Nanobody mutations at the interface with a phage tail assembly chaperone

Target, a phage tail assembly chaperone from Comamonadaceae: MAKLTLTAKPTFTVTVQIPVLGGGTEPVRFTFKAKRRSEFSDWLKELTENPGGRKDEEIVQEIASGWELEEAFNEKNIAELNELYPGASRAIVAAYINEYTGAKAGN

Starting nanobody, numbered sequentially along the chain: DVQLVESGGGLVQPGGSLRLSCAASESNLELYLMAWYRQGPGEQRELVAVIWNEGYINYADSVKGRFTISRDNAKNMVYLLMSNLRPEDTAVYYCNRGWSDPWGQGTQVTVSS

Modelled complex:
Amino acid sequence: MAKLTLTAKPTFTVTVQIPVLGGGTEPVRFTFKAKRRSEFSDWLKELTENPGGRKDEEIVQEIASGWELEEAFNEKNIAELNELYPGASRAIVAAYINEYTGAKAGN
Amino acid sequence: DVQLVESGGGLVQPGGSLRLSCAASESNLELYLMAWYRQGPGEQRELVAVIWNEGYINYADSVKGRFTISRDNAKNMVYLLMSNLRPEDTAVYYCNRGWSDPWGQGTQVTVSS
């Protein structure tokens, strides 16, 4: 008996370049949650229609489930990442959006 | 904290054009998803256009084909070119980075009929 499935991978990984004080970046691999195209569009619409409605840590947890840092992936440690590396959450979110849009970084 | 400043509004006749500008005080706008919003009298603020570099641009249905969002990397500016303006486009227009900035004062666009 043959079984056909239309199954997306539940996650994917991207190396995110985290800006560091003093210049340059450090690579950190993130595990992102795969959204269906329609779910990504809804997520992006909600993000753009409700600016300031959620903390950066919440947004990161909506799109990612892990990272390759020694510390556990959780809200507390994401907030600490942002405290130590200003711009970290924006780099993470930008990397996620780029996977769906194909947008070129740096333009 | 980034300060975004809107400008370029004014009084215009129906069918006219305006170009709105959004300046950031300290950041490279190409790292951000940037958006224009508007709020008409007694209305809720609504999304008009969004840009993430040249690879992602989207418009509200009510402005498609009439408005163009763009970015100028050399000037660190985001623009909204509004063409074929209608009285319904009368609103205060705001730019925002899409998830965390406070709202600025905006720029008034008035289309008189």

All structures and effects on binding were computed with a model, and none was measured.

Design 1. The mutations were N to Q at position 53 and Y to R at position 56, both in CDR2. N53 had grazed target A103, K104 and A105, while Y56 had rested against target L44 and T101. Predicted affinity after these mutations stood far below that of the parent, the starting nanobody. The model could not place the variant reliably. Exchanging an aromatic ring for a charge beside a target leucine was a plausible cause, but the two mutations were not separated.

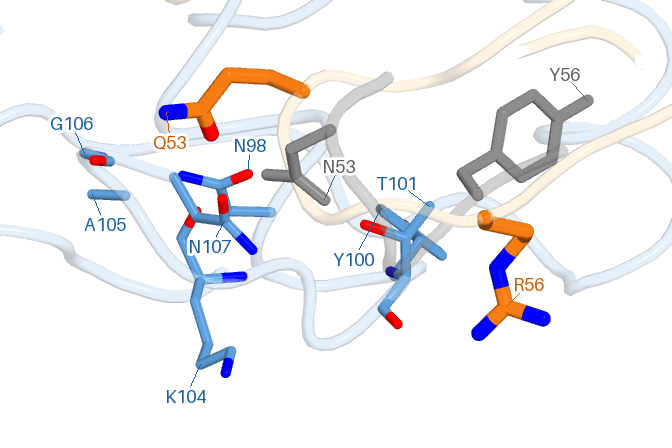
N53Q and Y56R, laid onto the parent's pose near target N98, T101 and K104, with old side chains in gray, new ones in orange and target residues in blue. Here and below, any dashes link polar atoms that lie close in one sampled model; a bond that most other predictions lack is treated as absent in the text.

Design 2. W was changed to D at position 52 in CDR2, and N to S at position 96 in CDR3. W52 had covered target A94, I97, N98 and A103 and hydrogen-bonded to N98, whereas N96 had no lasting target contact. The binder showed a large loss in predicted affinity relative to the parent. No dependable binding mode emerged. A small carboxylate would be a poor cover for this mostly nonpolar patch, although N96S may also have contributed.

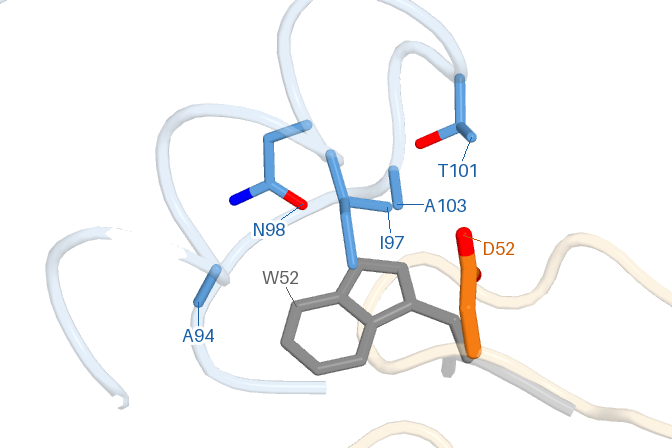
W52D, laid onto the parent's pose beside target A94, I97 and N98.

Design 3. This design combined Y to Q at position 56 with G to H at position 98 in CDR3. Y56 had lain against target L44 and T101, and G98 had brushed target L47, T48 and P51. The pair was judged a clear loser for predicted binding, falling far behind the parent. Its position on the target was uncertain. Loss of the tyrosine ring, poor accommodation of histidine, or both could have been responsible.

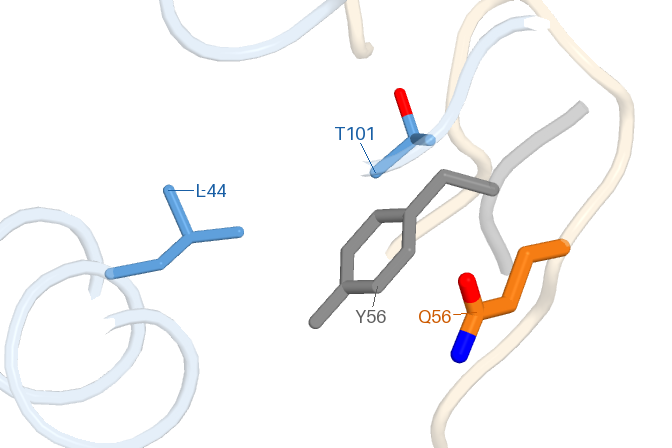
Y56Q with target L44 and T101.

Design 4. L was changed to F at position 29 in CDR1, and G to R at position 55 in CDR2. Neither original residue had consistently touched the target. The variant's predicted affinity increased, and it became the parent. F29 stayed off the target, and R55 only skimmed target T101 and G102. Elsewhere, binder L31 gained contact with target A91, and binder W99 formed a hydrogen bond to target D56. These changes suggested an indirect effect on loop positioning, which could not be assigned to either mutation.

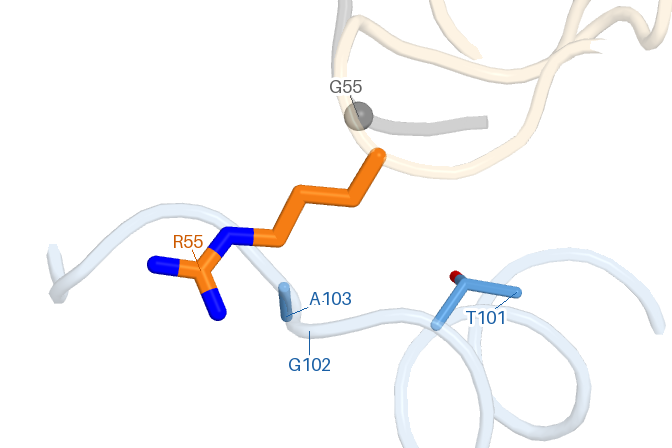
G55R with target T101, G102 and A103.

Design 5. The mutations were Y to R at position 32 in CDR1 and R to T at position 55. Y32 had leaned on target R90, and R55 had lightly touched target T101 and G102. Predicted affinity stood far below that of the parent. R32 still met R90 but brought a like charge close to it, while T55 only grazed target T101. The L31 and W99 contacts gained in design 4 disappeared. Charge repulsion was a likely contributor, although removal of R55 could also have mattered.

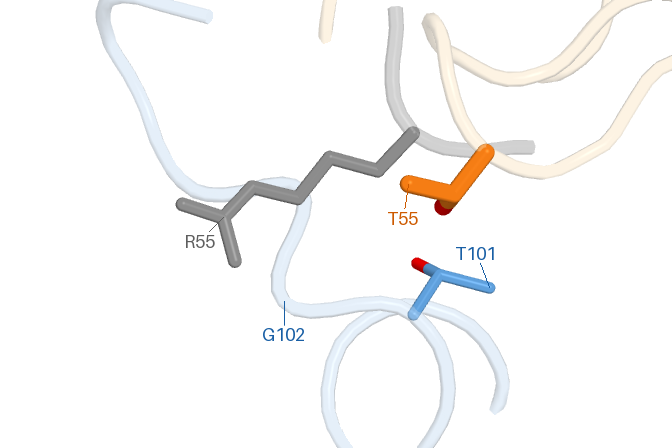
R55T with target T101 and G102.

Design 6. V was changed to L at position 50 in CDR2, where valine had only just reached target T48. The binder showed approximate parity with the parent in predicted affinity, and the mutation was not retained. L50 sat more fully against T48, binder R55 hydrogen-bonded to the backbone of target G102, and binder Y56 reached target F40. The position appeared to have room for leucine, but the added contacts brought no evident benefit.

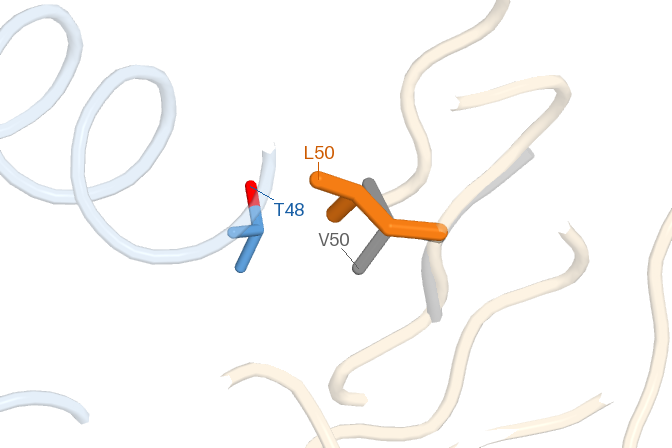
V50L with target T48.

Design 7. Y was changed to V at position 32, replacing the ring that had rested on target R90. The mutation was rated a loser for predicted binding. V32 still contacted R90, but binder L31 left target A91 and binder W52 lost its hydrogen bond to target N98. An aromatic face can interact favorably with arginine's positive charge, and the smaller valine probably supported this part of the interface less well.

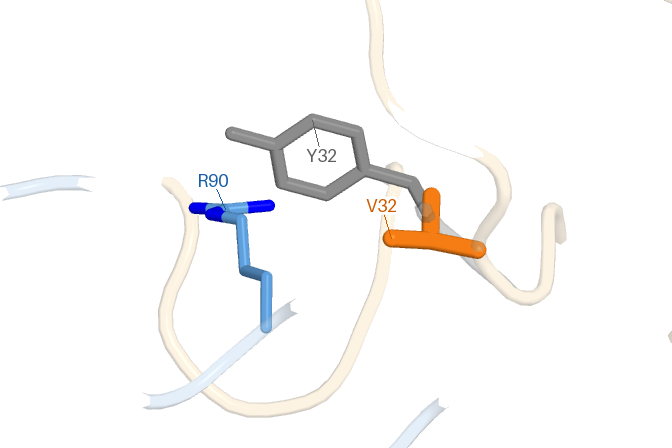
Y32V with target R90.

Design 8. L was changed to R at position 33 in CDR1, and R to P at position 97 in CDR3. L33 had nestled against target L44 and T48, and the backbone of R97 had hydrogen-bonded to target R90. The variant's predicted affinity decreased sharply. The model found no convincing arrangement of the complex. Either mutation could have been disruptive, since arginine put a charge at a nonpolar contact and proline restricted the CDR3 backbone.

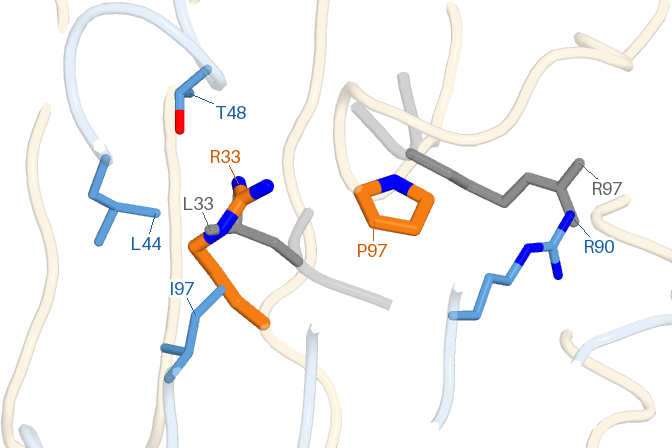
L33R and R97P with target L44, T48, R90 and I97.

Design 9. The single mutation was L to D at position 33, the residue that had contacted target L44 and T48. Predicted affinity stood far below that of the parent. Again, the binder could not be positioned with confidence. This mutation alone was sufficient, probably because it removed hydrophobic contact and placed a carboxylate where it would be partly shielded from water.

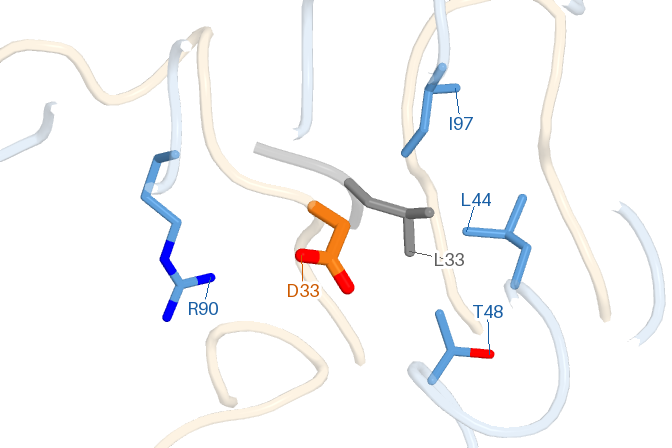
L33D with target L44, T48, R90 and I97.

Design 10. W was changed to F at position 52. In the parent, W52 had contacted target A94, I97, N98 and T101 and donated a hydrogen bond to N98. The binder showed a gain in predicted affinity and became the new parent. F52 kept the contacts with A94, I97 and N98 but lost both the T101 contact and the hydrogen bond. That bond was evidently dispensable, and a compact nonpolar ring may have fitted the helix surface better.

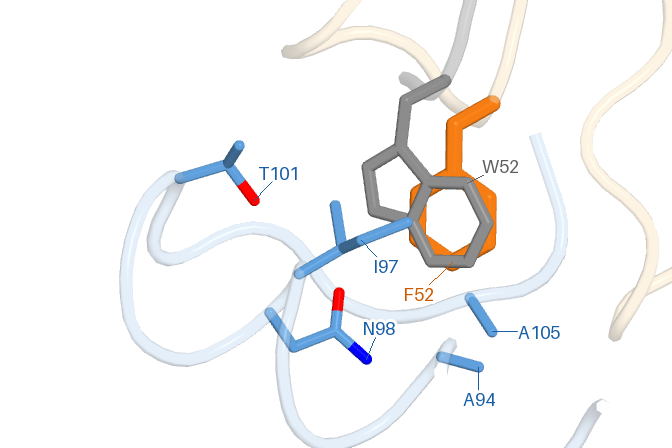
W52F with target A94, I97, N98 and T101.

Design 11. G was changed to L at position 98, where glycine had made glancing contact with target L47, T48 and P51. The mutation was judged neutral for predicted binding and was not carried forward. L98 settled against target T48, and its backbone hydrogen-bonded to target R90. Binder L47, in the framework, shifted from target E49 to T48. Glycine was therefore not essential here, although the extra bulk offered no apparent advantage.

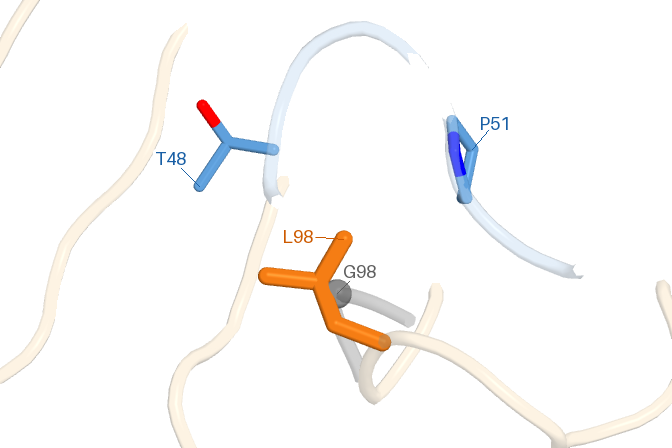
G98L with target T48 and P51.

Design 12. F was changed to Y at position 52, adding a hydroxyl to the ring that had covered target A94, I97 and N98. The variant's predicted affinity decreased. Y52 retained A94 and I97 but no longer engaged N98. The hydroxyl gained no hydrogen bond to the target and may have displaced the ring, consistent with a preference for a compact, wholly nonpolar aromatic side chain.

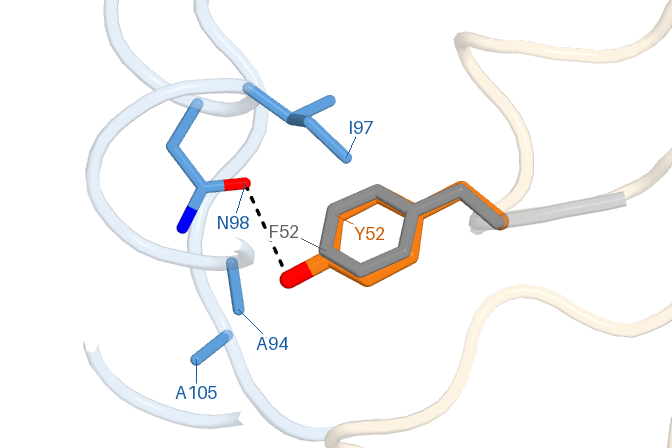
F52Y with target A94, I97 and N98.

Design 13. S was changed to D at position 100 and D to T at position 101, both in CDR3. S100 had hydrogen-bonded to target D56 and R90, and D101 had grazed R90. Predicted affinity stood above that of the parent, and both mutations were carried forward. D100 lacked the serine's hydrogen bonds and only brushed target P51, G52 and R90, while binder T101 lay against target G52. Binder L47 and V50 both closed in on target T48. Moving the negative charge along the loop may have improved the fit, but no salt bridge appeared and neither mutation was tested alone.

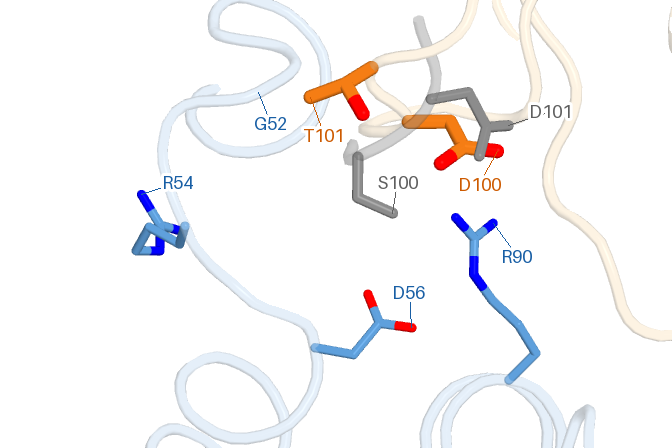
S100D and D101T with target G52, R54, D56 and R90.

Design 14. L was changed to E at position 33, where leucine had bridged target L44 and T48. The binder showed a large loss in predicted affinity relative to the parent. E33 kept T48 but lost L44. Binder N28 left target P19 and binder L47 left T48, while binder L31 reached target A94 and binder N53 hydrogen-bonded to target T101. Together with design 9, this suggested that the site disfavored a carboxylate at either side-chain length.

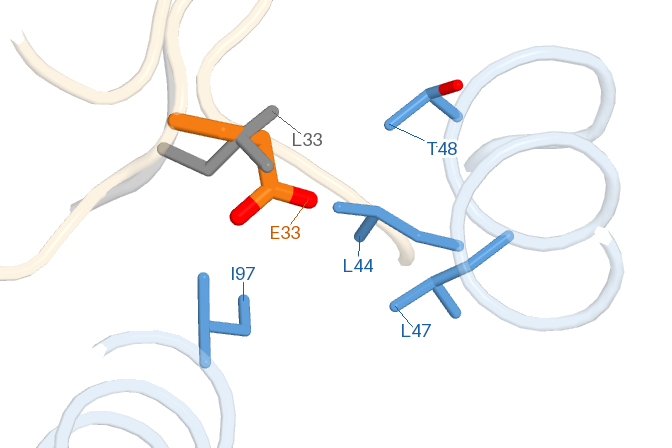
L33E with target L44, L47, T48 and I97.

Design 15. The mutations were R to M at position 97 and G to N at position 98. R97 had formed a backbone hydrogen bond to target R90, and G98 had skimmed target L47, T48 and P51. The pair was rated a loser for predicted binding. M97 preserved the backbone bond, N98 of the binder contacted target T48, and binder L31 reached R90. These contacts did not explain the decline.

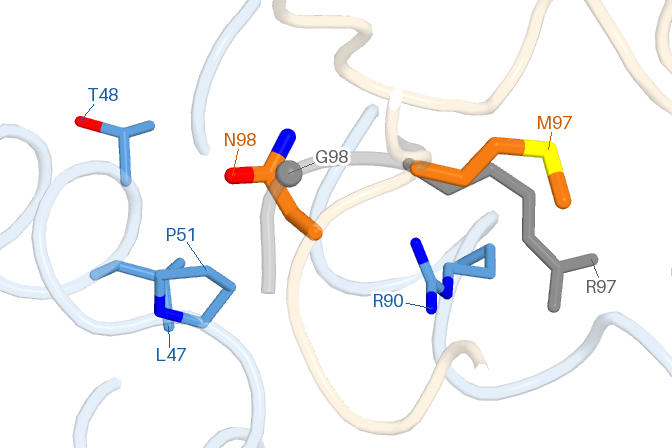
R97M and G98N with target L47, T48, P51 and R90.

Design 16. Y was changed to M at position 56, and T to Y at position 101. Y56 had rested against target L44 and T101, and binder T101 against target G52. The variant's predicted affinity decreased. M56 kept the tyrosine's partners, Y101 retained only a faint contact with G52, and binder L31 reached target R90. The flexible methionine or the looser fit at G52 could have accounted for the loss.

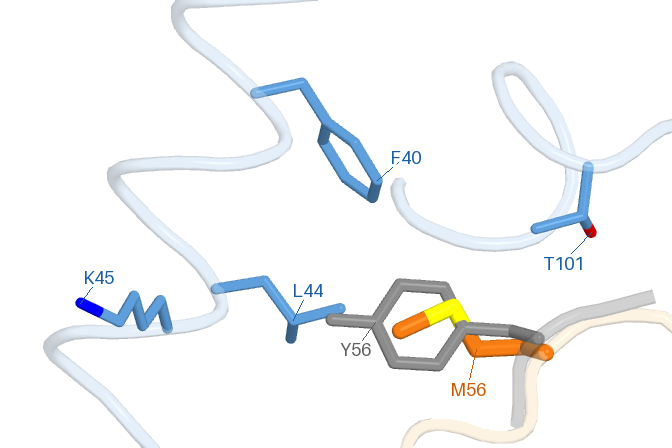
Y56M with target F40, L44, K45 and T101.

Design 13 was the best overall, carrying L29F, W52F, G55R, S100D and D101T. It had a confidently modelled interface and was predicted to bind far better than the starting nanobody.

Final sequence: DVQLVESGGGLVQPGGSLRLSCAASESNFELYLMAWYRQGPGEQRELVAVIFNERYINYADSVKGRFTISRDNAKNMVYLLMSNLRPEDTAVYYCNRGWDTPWGQGTQVTVSS

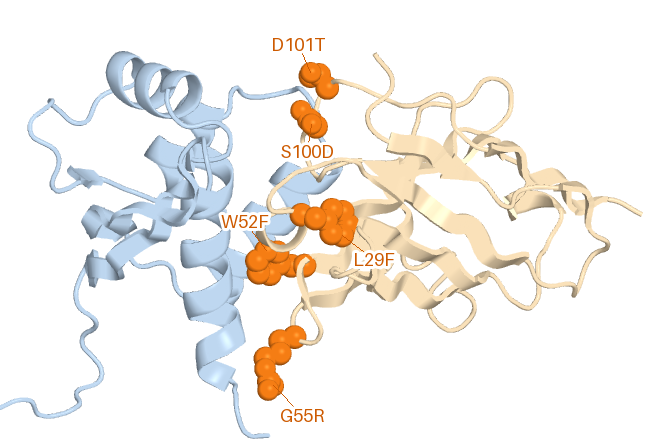
The final complex, with the target in pale blue, the binder in pale orange and side chains that differ from the start as orange spheres.

The predictions favored nonpolar and aromatic coverage of the target's helices. The clearest preferences in the binder were for leucine at position 33 against target L44 and T48, phenylalanine at 52 against target A94, I97 and N98, and tyrosine at 32 against target R90. Tyrosine at 56, facing target L44 and T101, also appeared worth keeping, although it was only mutated in pairs. Binder W99, never mutated, contacted target L47, I59, R90 and V93 and hydrogen-bonded to target G52 and D56, while framework Y37, L47 and W103 covered the target from T48 to P51. F29 with R55, and D100 with T101, were favored as pairs, and binder positions 50 and 98 tolerated leucine without gain. The predictions argued against acidic residues at 33, tyrosine at 52 and valine at 32 and, less certainly, against an acidic residue at 52 or a positive charge at 32.